Client: The target is an N-acetyltransferase from the Bacteroidota/Chlorobiota group, possibly just one domain of it. Its sequence: MNKLSRPIILHGEKVSLLPLEKSHFENLIALAKEKSIWQHYTIDGSDPEVLGQSLNSSLTDTLQYPFVIMLRETGTVIGSTRFLDIQPDHNKLEIGWTWLHPDYWHTKINTECKLMLLTFCFEELMVSRVQLKTDENNIRSRKAILKIGAQFEGLLRNDMIRHNGTKRNSAYFSIIDTEWHEVKEKLIALLS

The starting nanobody: QVQLVESGGGSVQAGGSLRLSCAASGSISSFFVLGWFRQAPGKEREGVAALVPLVGETYYANSVKGRFTVSLDNAKNTVYLQMNSLKPEDTALYYCAALDENSPNIGGLDGLDYWGQGTQVTVSA

This is the structural model for those sequences.
Amino acid sequence: MNKLSRPIILHGEKVSLLPLEKSHFENLIALAKEKSIWQHYTIDGSDPEVLGQSLNSSLTDTLQYPFVIMLRETGTVIGSTRFLDIQPDHNKLEIGWTWLHPDYWHTKINTECKLMLLTFCFEELMVSRVQLKTDENNIRSRKAILKIGAQFEGLLRNDMIRHNGTKRNSAYFSIIDTEWHEVKEKLIALLS
Amino acid sequence: QVQLVESGGGSVQAGGSLRLSCAASGSISSFFVLGWFRQAPGKEREGVAALVPLVGETYYANSVKGRFTVSLDNAKNTVYLQMNSLKPEDTALYYCAALDENSPNIGGLDGLDYWGQGTQVTVSA
């Protein structure tokens, strides 16, 4: 896990993942005004102050590594994703806090981001486990996670409170090191 | 095809400064990422600094933040690494590397398309 102390730049065909910096905040805040992005989140990221605090927190939290998602052709920032719950002692982490401007929701960009992130996790960081979680009620996200070959592990009941005050059950999924070869082939096929 | 040639290495006492240059045979605008890497004897090669020319963003390893600065001269197709407050631990062979703007490769900084031959930096106590 020592590679997390250095800048991580991941490149794909259409997008790159670059380390989040304060210079990105204004663009991310503008993109995040689409309220539909935040339906299943614990914060209302459409509020500039709320999103700005979350982004600042991610820069200082040693258990997180935040990225921006940038179109390679134009240099346009189109969303964000993170490593979360980084646990070197247990050789595991989570991929999450992934959001894109709605213009990119029905594209292959999320799948490419997952291929880039998971390749780095299993082939560079050599982790044993990557976890993903989402709101039980986020059917689109649950289907996307299963489609890439992650295994459902269960629901954590009353795991979080959504920003509207309602209780959230979280669906947990994982990919482990022995599965990575097969998952990678599924991801490549989804992009072809 | 594309060639990257480093220069500016040498010997310096701790606390000193050096500027490395990386001259590219083609236009810098043809690269999405330009980076500086180093390899000390008996260690793995590590990323030190990176620059994304399209947006002018720069990134640094924690061990060099505040001491090293990467910059670009488009007119000369040259990337620089200004190294200040040098320490013996900075002793290494330093490489310049680049990702082609159209590269089909997916990966981290270990998978860049073009690499220079390296220039030695030696920092004495």

Where does it sit?

Consultant: It lies across the target's N-terminal loops and strands, the loop from R72 to G75, and the helix carrying M116. Numbering runs sequentially along each chain, with no antibody scheme. Structures and binding outcomes alike are a computer model's predictions, not measurements.

Client: How does the nanobody fare with L54→E + L99→Y?

Consultant: It is far less likely to bind, by the model. L54 in CDR2 rests against target T74 and G75, and L99 in CDR3 against target H11. The variant has no reliable pose. An acid near target E73 or a bulky ring beside H11 could be responsible, but the pair cannot be separated.

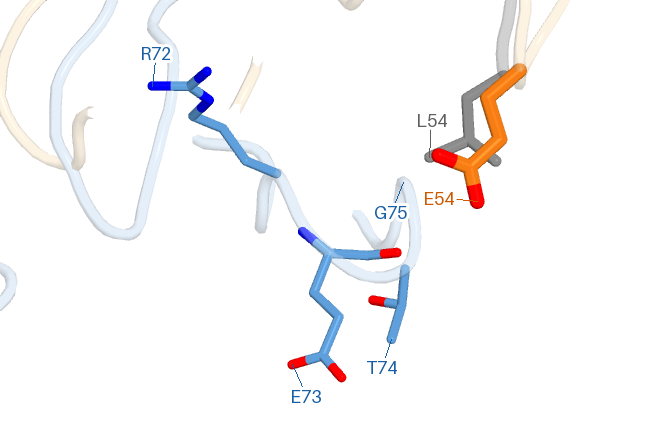
L54→E laid onto the earlier pose near target R72 to G75, with the old side chain gray, the new one orange and target residues blue. Throughout, dashed lines are the polar contacts of just the one model drawn; some don't hold up in repeat predictions, and the text doesn't count them.

Client: What about V55→A + G107→V?

Consultant: That ranks worse. In CDR2, V55 covers target M70 and G75, while the shorter alanine reaches only M70. In CDR3, valine keeps just part of G107's backbone hydrogen bonding to target H11. Framework contacts with target S5 and R6 also go, and either change might be to blame.

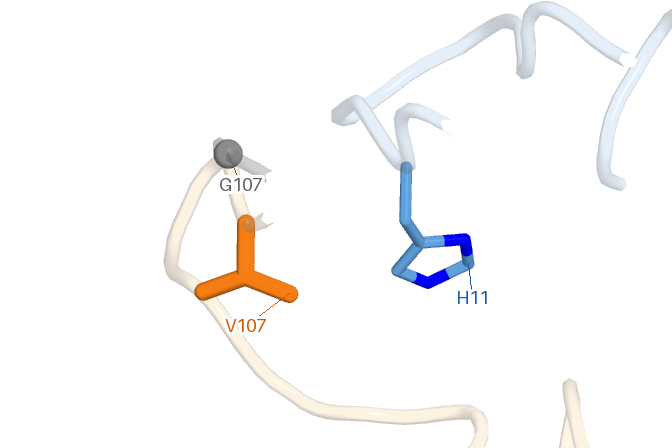
G107→V beside target H11.

Client: And I106→S?

Consultant: It is predicted to impair binding severely. I106 in CDR3 nestles against target G12 and M116, and with serine the model finds no convincing placement. A small polar group probably cannot replace that hydrophobic anchor.

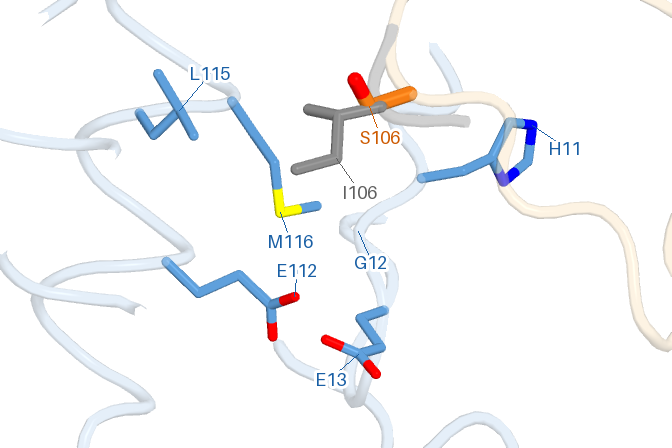
I106→S among target H11, G12, L115 and M116.

Client: What does Y59→N do?

Consultant: The change is computed to be unfavorable. Y59 in CDR2 spreads over target P7, I9, P19 and E21. Asparagine keeps P19 and hydrogen bonds to E21, but leaves P7 and I9. The new bond apparently does not make up for the ring's broad coverage.

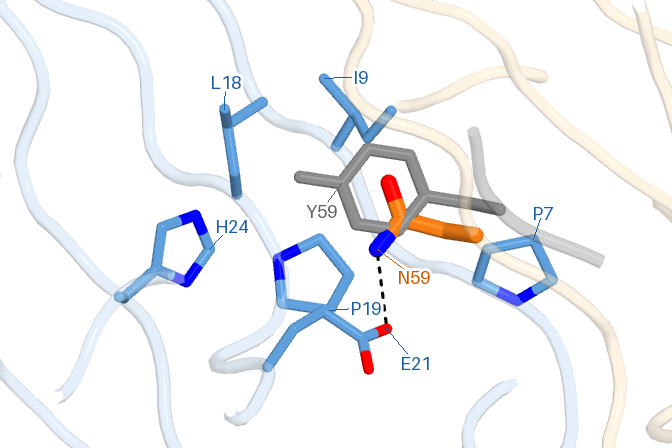
Y59→N with target P7, I9, P19 and E21.

Client: Suppose we take F32→K + D100→Y?

Consultant: This design ranks far worse. F32 in CDR1 lies against target S16 and R72, and D100 in CDR3 has a backbone hydrogen bond with that arginine. No dependable pose remains. Lysine may be repelled by R72, or tyrosine may disturb the loop.

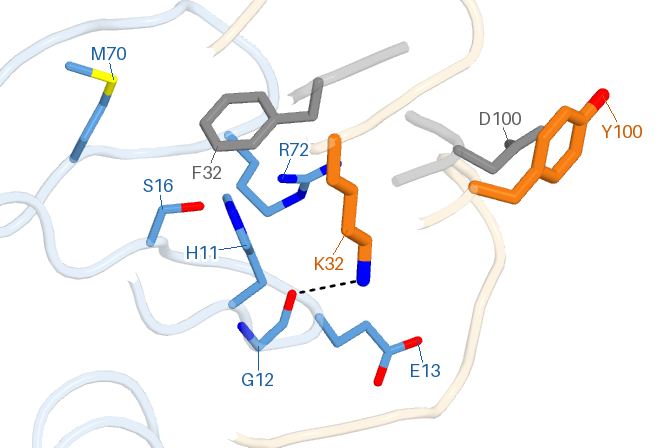
F32→K + D100→Y near target H11, S16, M70 and R72.

Client: How about D100→W + D110→P?

Consultant: Predicted binding weakens sharply, and the model cannot settle on a complex. Besides D100's link to target R72, this alters D110, which forms a salt bridge with target K3 while sitting near the like charge of target E124. Proline removes the charge and constrains the backbone, so either it or the large tryptophan could reshape CDR3.

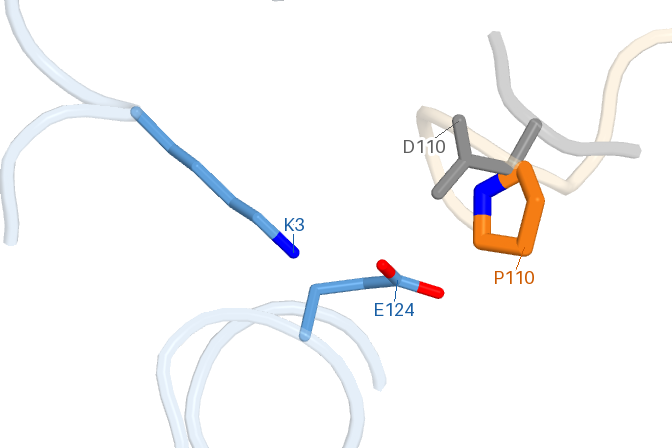
D110→P with target K3 and E124.

Client: What happens with G107→Y?

Consultant: It ranks about the same. Glycine's backbone hydrogen bonds to target H11 give way to a ring resting on target T119, while the nanobody's F32 picks up target H11 and M70. Gains and losses seem to cancel, and the starting sequence remains the best design so far.

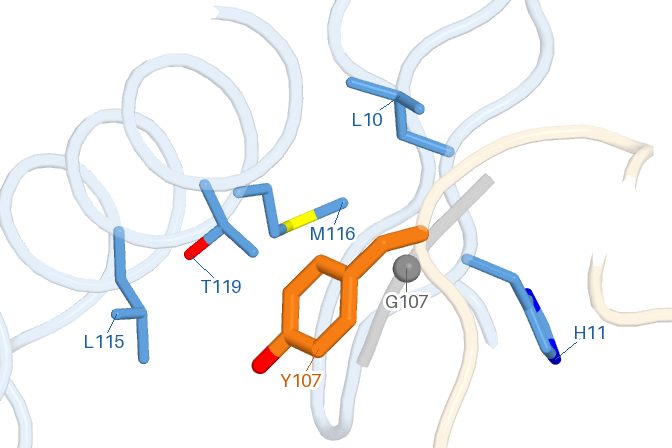
G107→Y near target H11, M116 and T119.

Client: And N102→D?

Consultant: By the model, it is less likely to bind. N102 in CDR3 only grazes target R72, and aspartate makes no lasting contact, although an acid might seem to suit an arginine. The contacts do not explain the drop.

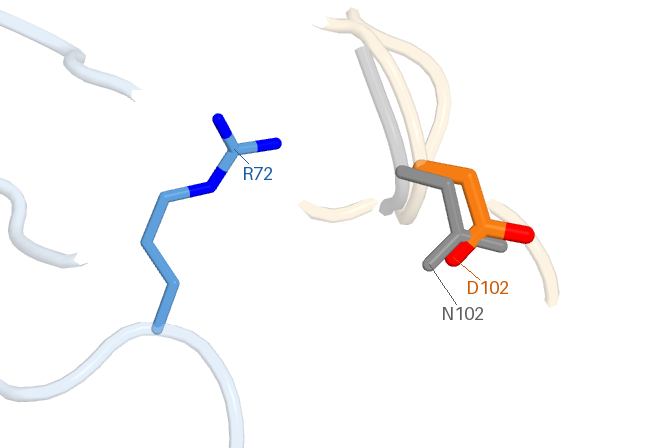
N102→D near target R72.

Client: What comes of Y59→S + L99→A?

Consultant: The pair is predicted to weaken binding. Serine still touches target P7 and P19 but gives up I9 and E21, and alanine lacks leucine's contact with target H11. The nanobody's F32 now meets H11, but trimming both side chains plausibly leaves too little surface covered.

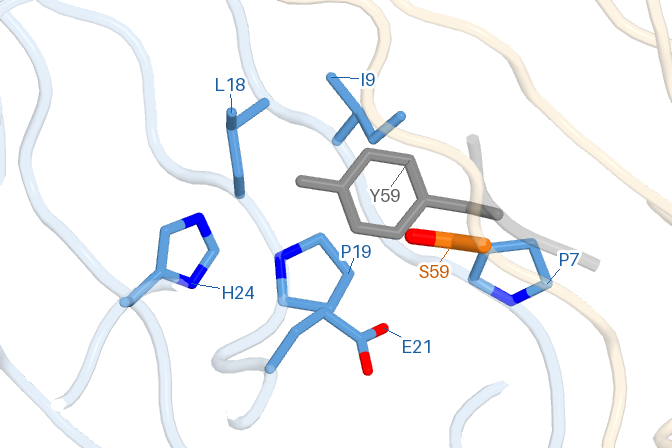
Y59→S with target P7, I9, P19 and E21.

Client: How does Y59→R + G107→Y rank?

Consultant: Far worse, with no trustworthy pose. Tyrosine at 107 is neutral by itself, so suspicion falls on the arginine, or on the combination. A flexible, charged chain is probably a poor substitute for a ring on target P7, I9 and P19, even with E21 nearby.

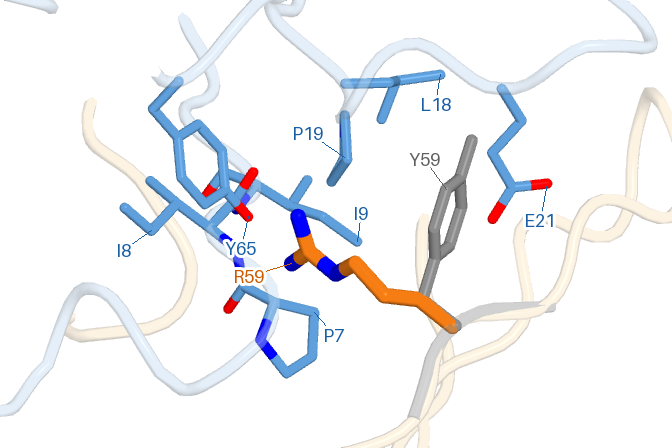
Y59→R laid onto the earlier pose near target P7, I9, P19 and E21.

Client: What about A50→G?

Consultant: That is computed to be unfavorable. A50 in CDR2 just brushes target I9, and glycine has no steady contact. So faint a touch explains little, though the added flexibility might loosen CDR2.

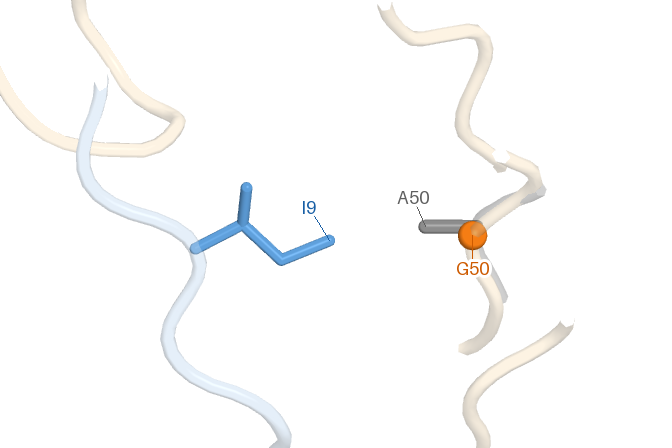
A50→G near target I9.

Client: And L54→K?

Consultant: It is predicted to improve binding, and this becomes the best design so far. Where leucine leans on target T74 and G75, lysine lies along R72 and G75 and hydrogen bonds to the backbone of E73. The nanobody's F32 also gains target H11. A long chain ending in a hydrogen bond donor seems to suit this loop, which fits the poor showing of the pair containing glutamate here.

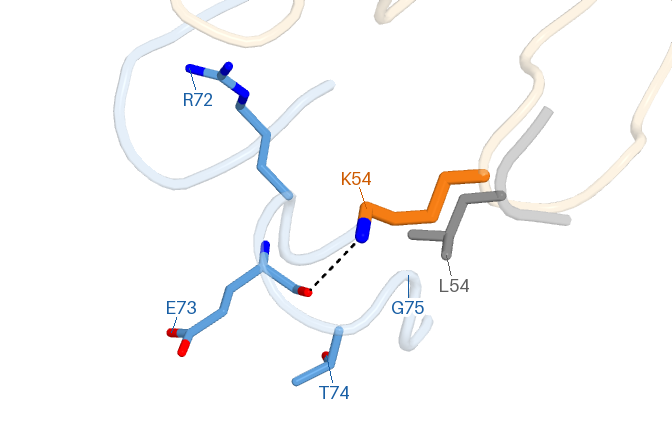
L54→K against target R72, E73, T74 and G75.

Client: With K54 in place, what does Y59→I do?

Consultant: The design becomes much less likely to bind, by the model. Isoleucine touches target P7, I9, L18 and P19 but loses tyrosine's contact with E21. The framework shifts too, releasing target S5 and R6 while the nanobody's K65 forms a salt bridge with E21. Hydrophobic contact alone appears insufficient, although these differences hardly account for so large a loss.

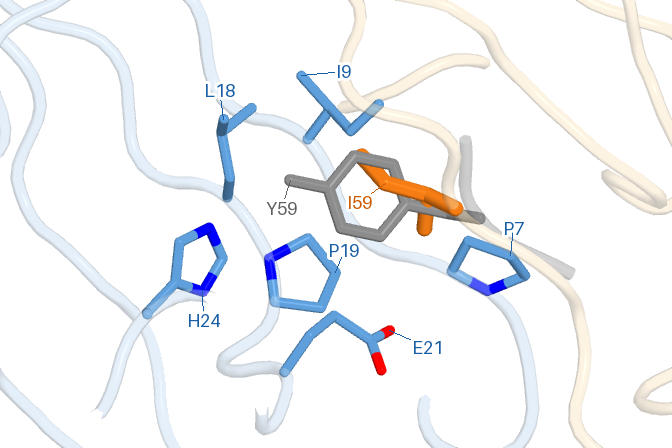
Y59→I with target P7, I9, L18, P19 and E21.

Client: What about L99→F + G107→W?

Consultant: It is computed to be strongly unfavorable, and no credible pose emerges. Both original residues engage target H11, L99 through its side chain and G107 through its backbone. Two added rings may crowd that spot, though tyrosine alone is tolerated at 107, so bulk there need not be the cause.

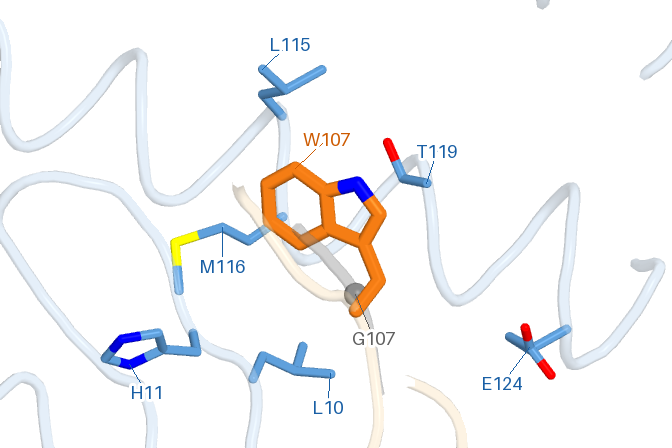
G107→W near target H11, M116 and T119.

Client: How does E57→P fare?

Consultant: It ranks worse. E57 in CDR2 rests on target H24 and hydrogen bonds to it, whereas proline makes no stable contact. The nanobody's Y59 does gain a hydrogen bond to the backbone of target P19. The cost could lie in leaving H24 or in proline's constraint on the loop.

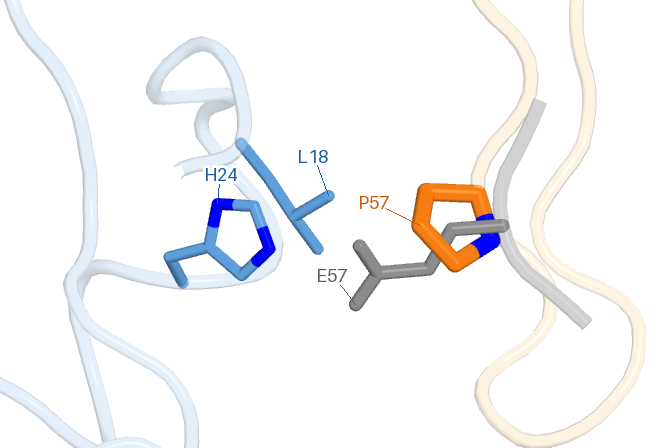
E57→P near target L18 and H24.

Client: And E57→S + N105→S?

Consultant: Together they are predicted to strengthen binding, so both join K54 in the best design so far. S57 only skims target E21 and H24, while the nanobody's Y59 gains hydrogen bonds to E21 and the backbone of P19. In CDR3, S105 hydrogen bonds to target H11, which N105 scarcely touches in the preceding design. Neither change can take sole credit. Still, the bond to H24 looks dispensable, suggesting that proline's problem is its rigidity.

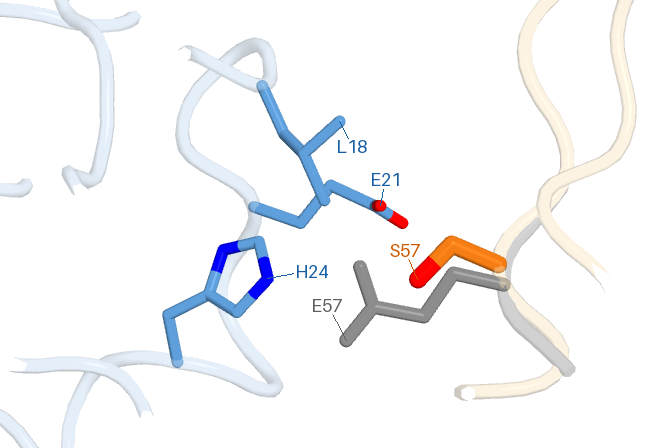
E57→S near target L18, E21 and H24.

Client: From there, what does S105→G do?

Consultant: The model makes it more likely to bind, and it is now the best design so far. Serine's hydrogen bond to target H11 is replaced by a backbone bond to target E13. The nanobody's I106 extends to target T119, and F32 trades target M70 and R72 for I9 and H11. Glycine's flexibility may let CDR3 settle more closely against the helix.

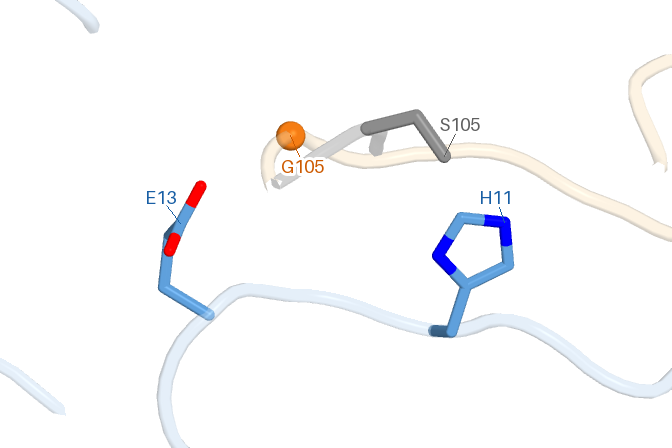
S105→G with target H11 and E13.

Client: What about I106→S in this background?

Consultant: It ranks far worse. Isoleucine here sits against target G12, L115, M116 and T119, while serine makes only a glancing contact with H11. Neighboring G105 also loses its bond to target E13. The heavy loss in both backgrounds suggests that this hydrophobic side chain holds the loop in place.

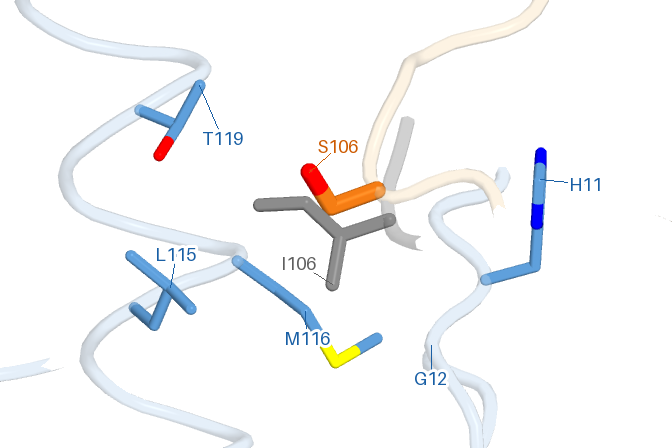
I106→S among target G12, L115, M116 and T119.

Client: Which design is best overall?

Consultant: The one carrying L54→K + E57→S + N105→G, which ranks far better than the start and has a confidently predicted interface. Its sequence: QVQLVESGGGSVQAGGSLRLSCAASGSISSFFVLGWFRQAPGKEREGVAALVPKVGSTYYANSVKGRFTVSLDNAKNTVYLQMNSLKPEDTALYYCAALDENSPGIGGLDGLDYWGQGTQVTVSA

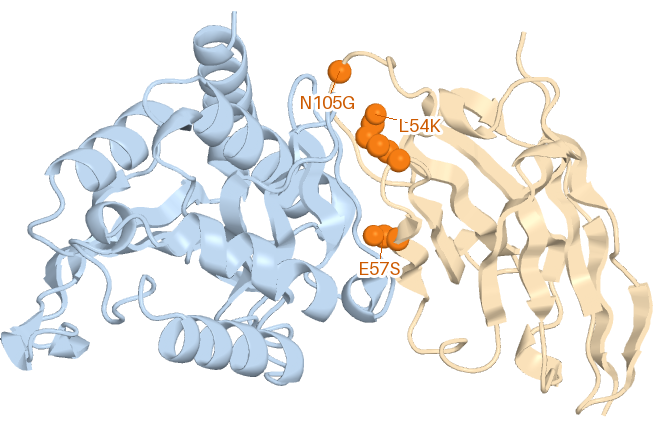
The whole final complex, with the target pale blue, the nanobody pale orange and the side chains that differ from the start as orange spheres.

Client: So what does this target want from a binder?

Consultant: The predictions favor a hydrophobic anchor at nanobody position 106, with isoleucine against target G12, L115, M116 and T119. They also favor tyrosine at 59, whose ring covers target P7, I9 and P19 and which can hydrogen bond to E21. At 54 they prefer lysine, reaching the backbone of target E73. Glycine does best at 105, where its backbone meets target E13, and serine is accommodated at 57.

The best design also keeps CDR3's backbone hydrogen bonds, from D100, E101 and S103 to target R72 and from G107 to target H11. F32, V55 and L99 supply nonpolar packing, though they are changed only in pairs, so their individual worth is uncertain.

The predictions argue against serine at 106, giving up the tyrosine at 59, proline at 57, glycine at 50 and aspartate at 102. Large aromatics at 99 or 100 and an acid at 54 also warrant caution, as each appears only in paired changes computed to be strongly unfavorable.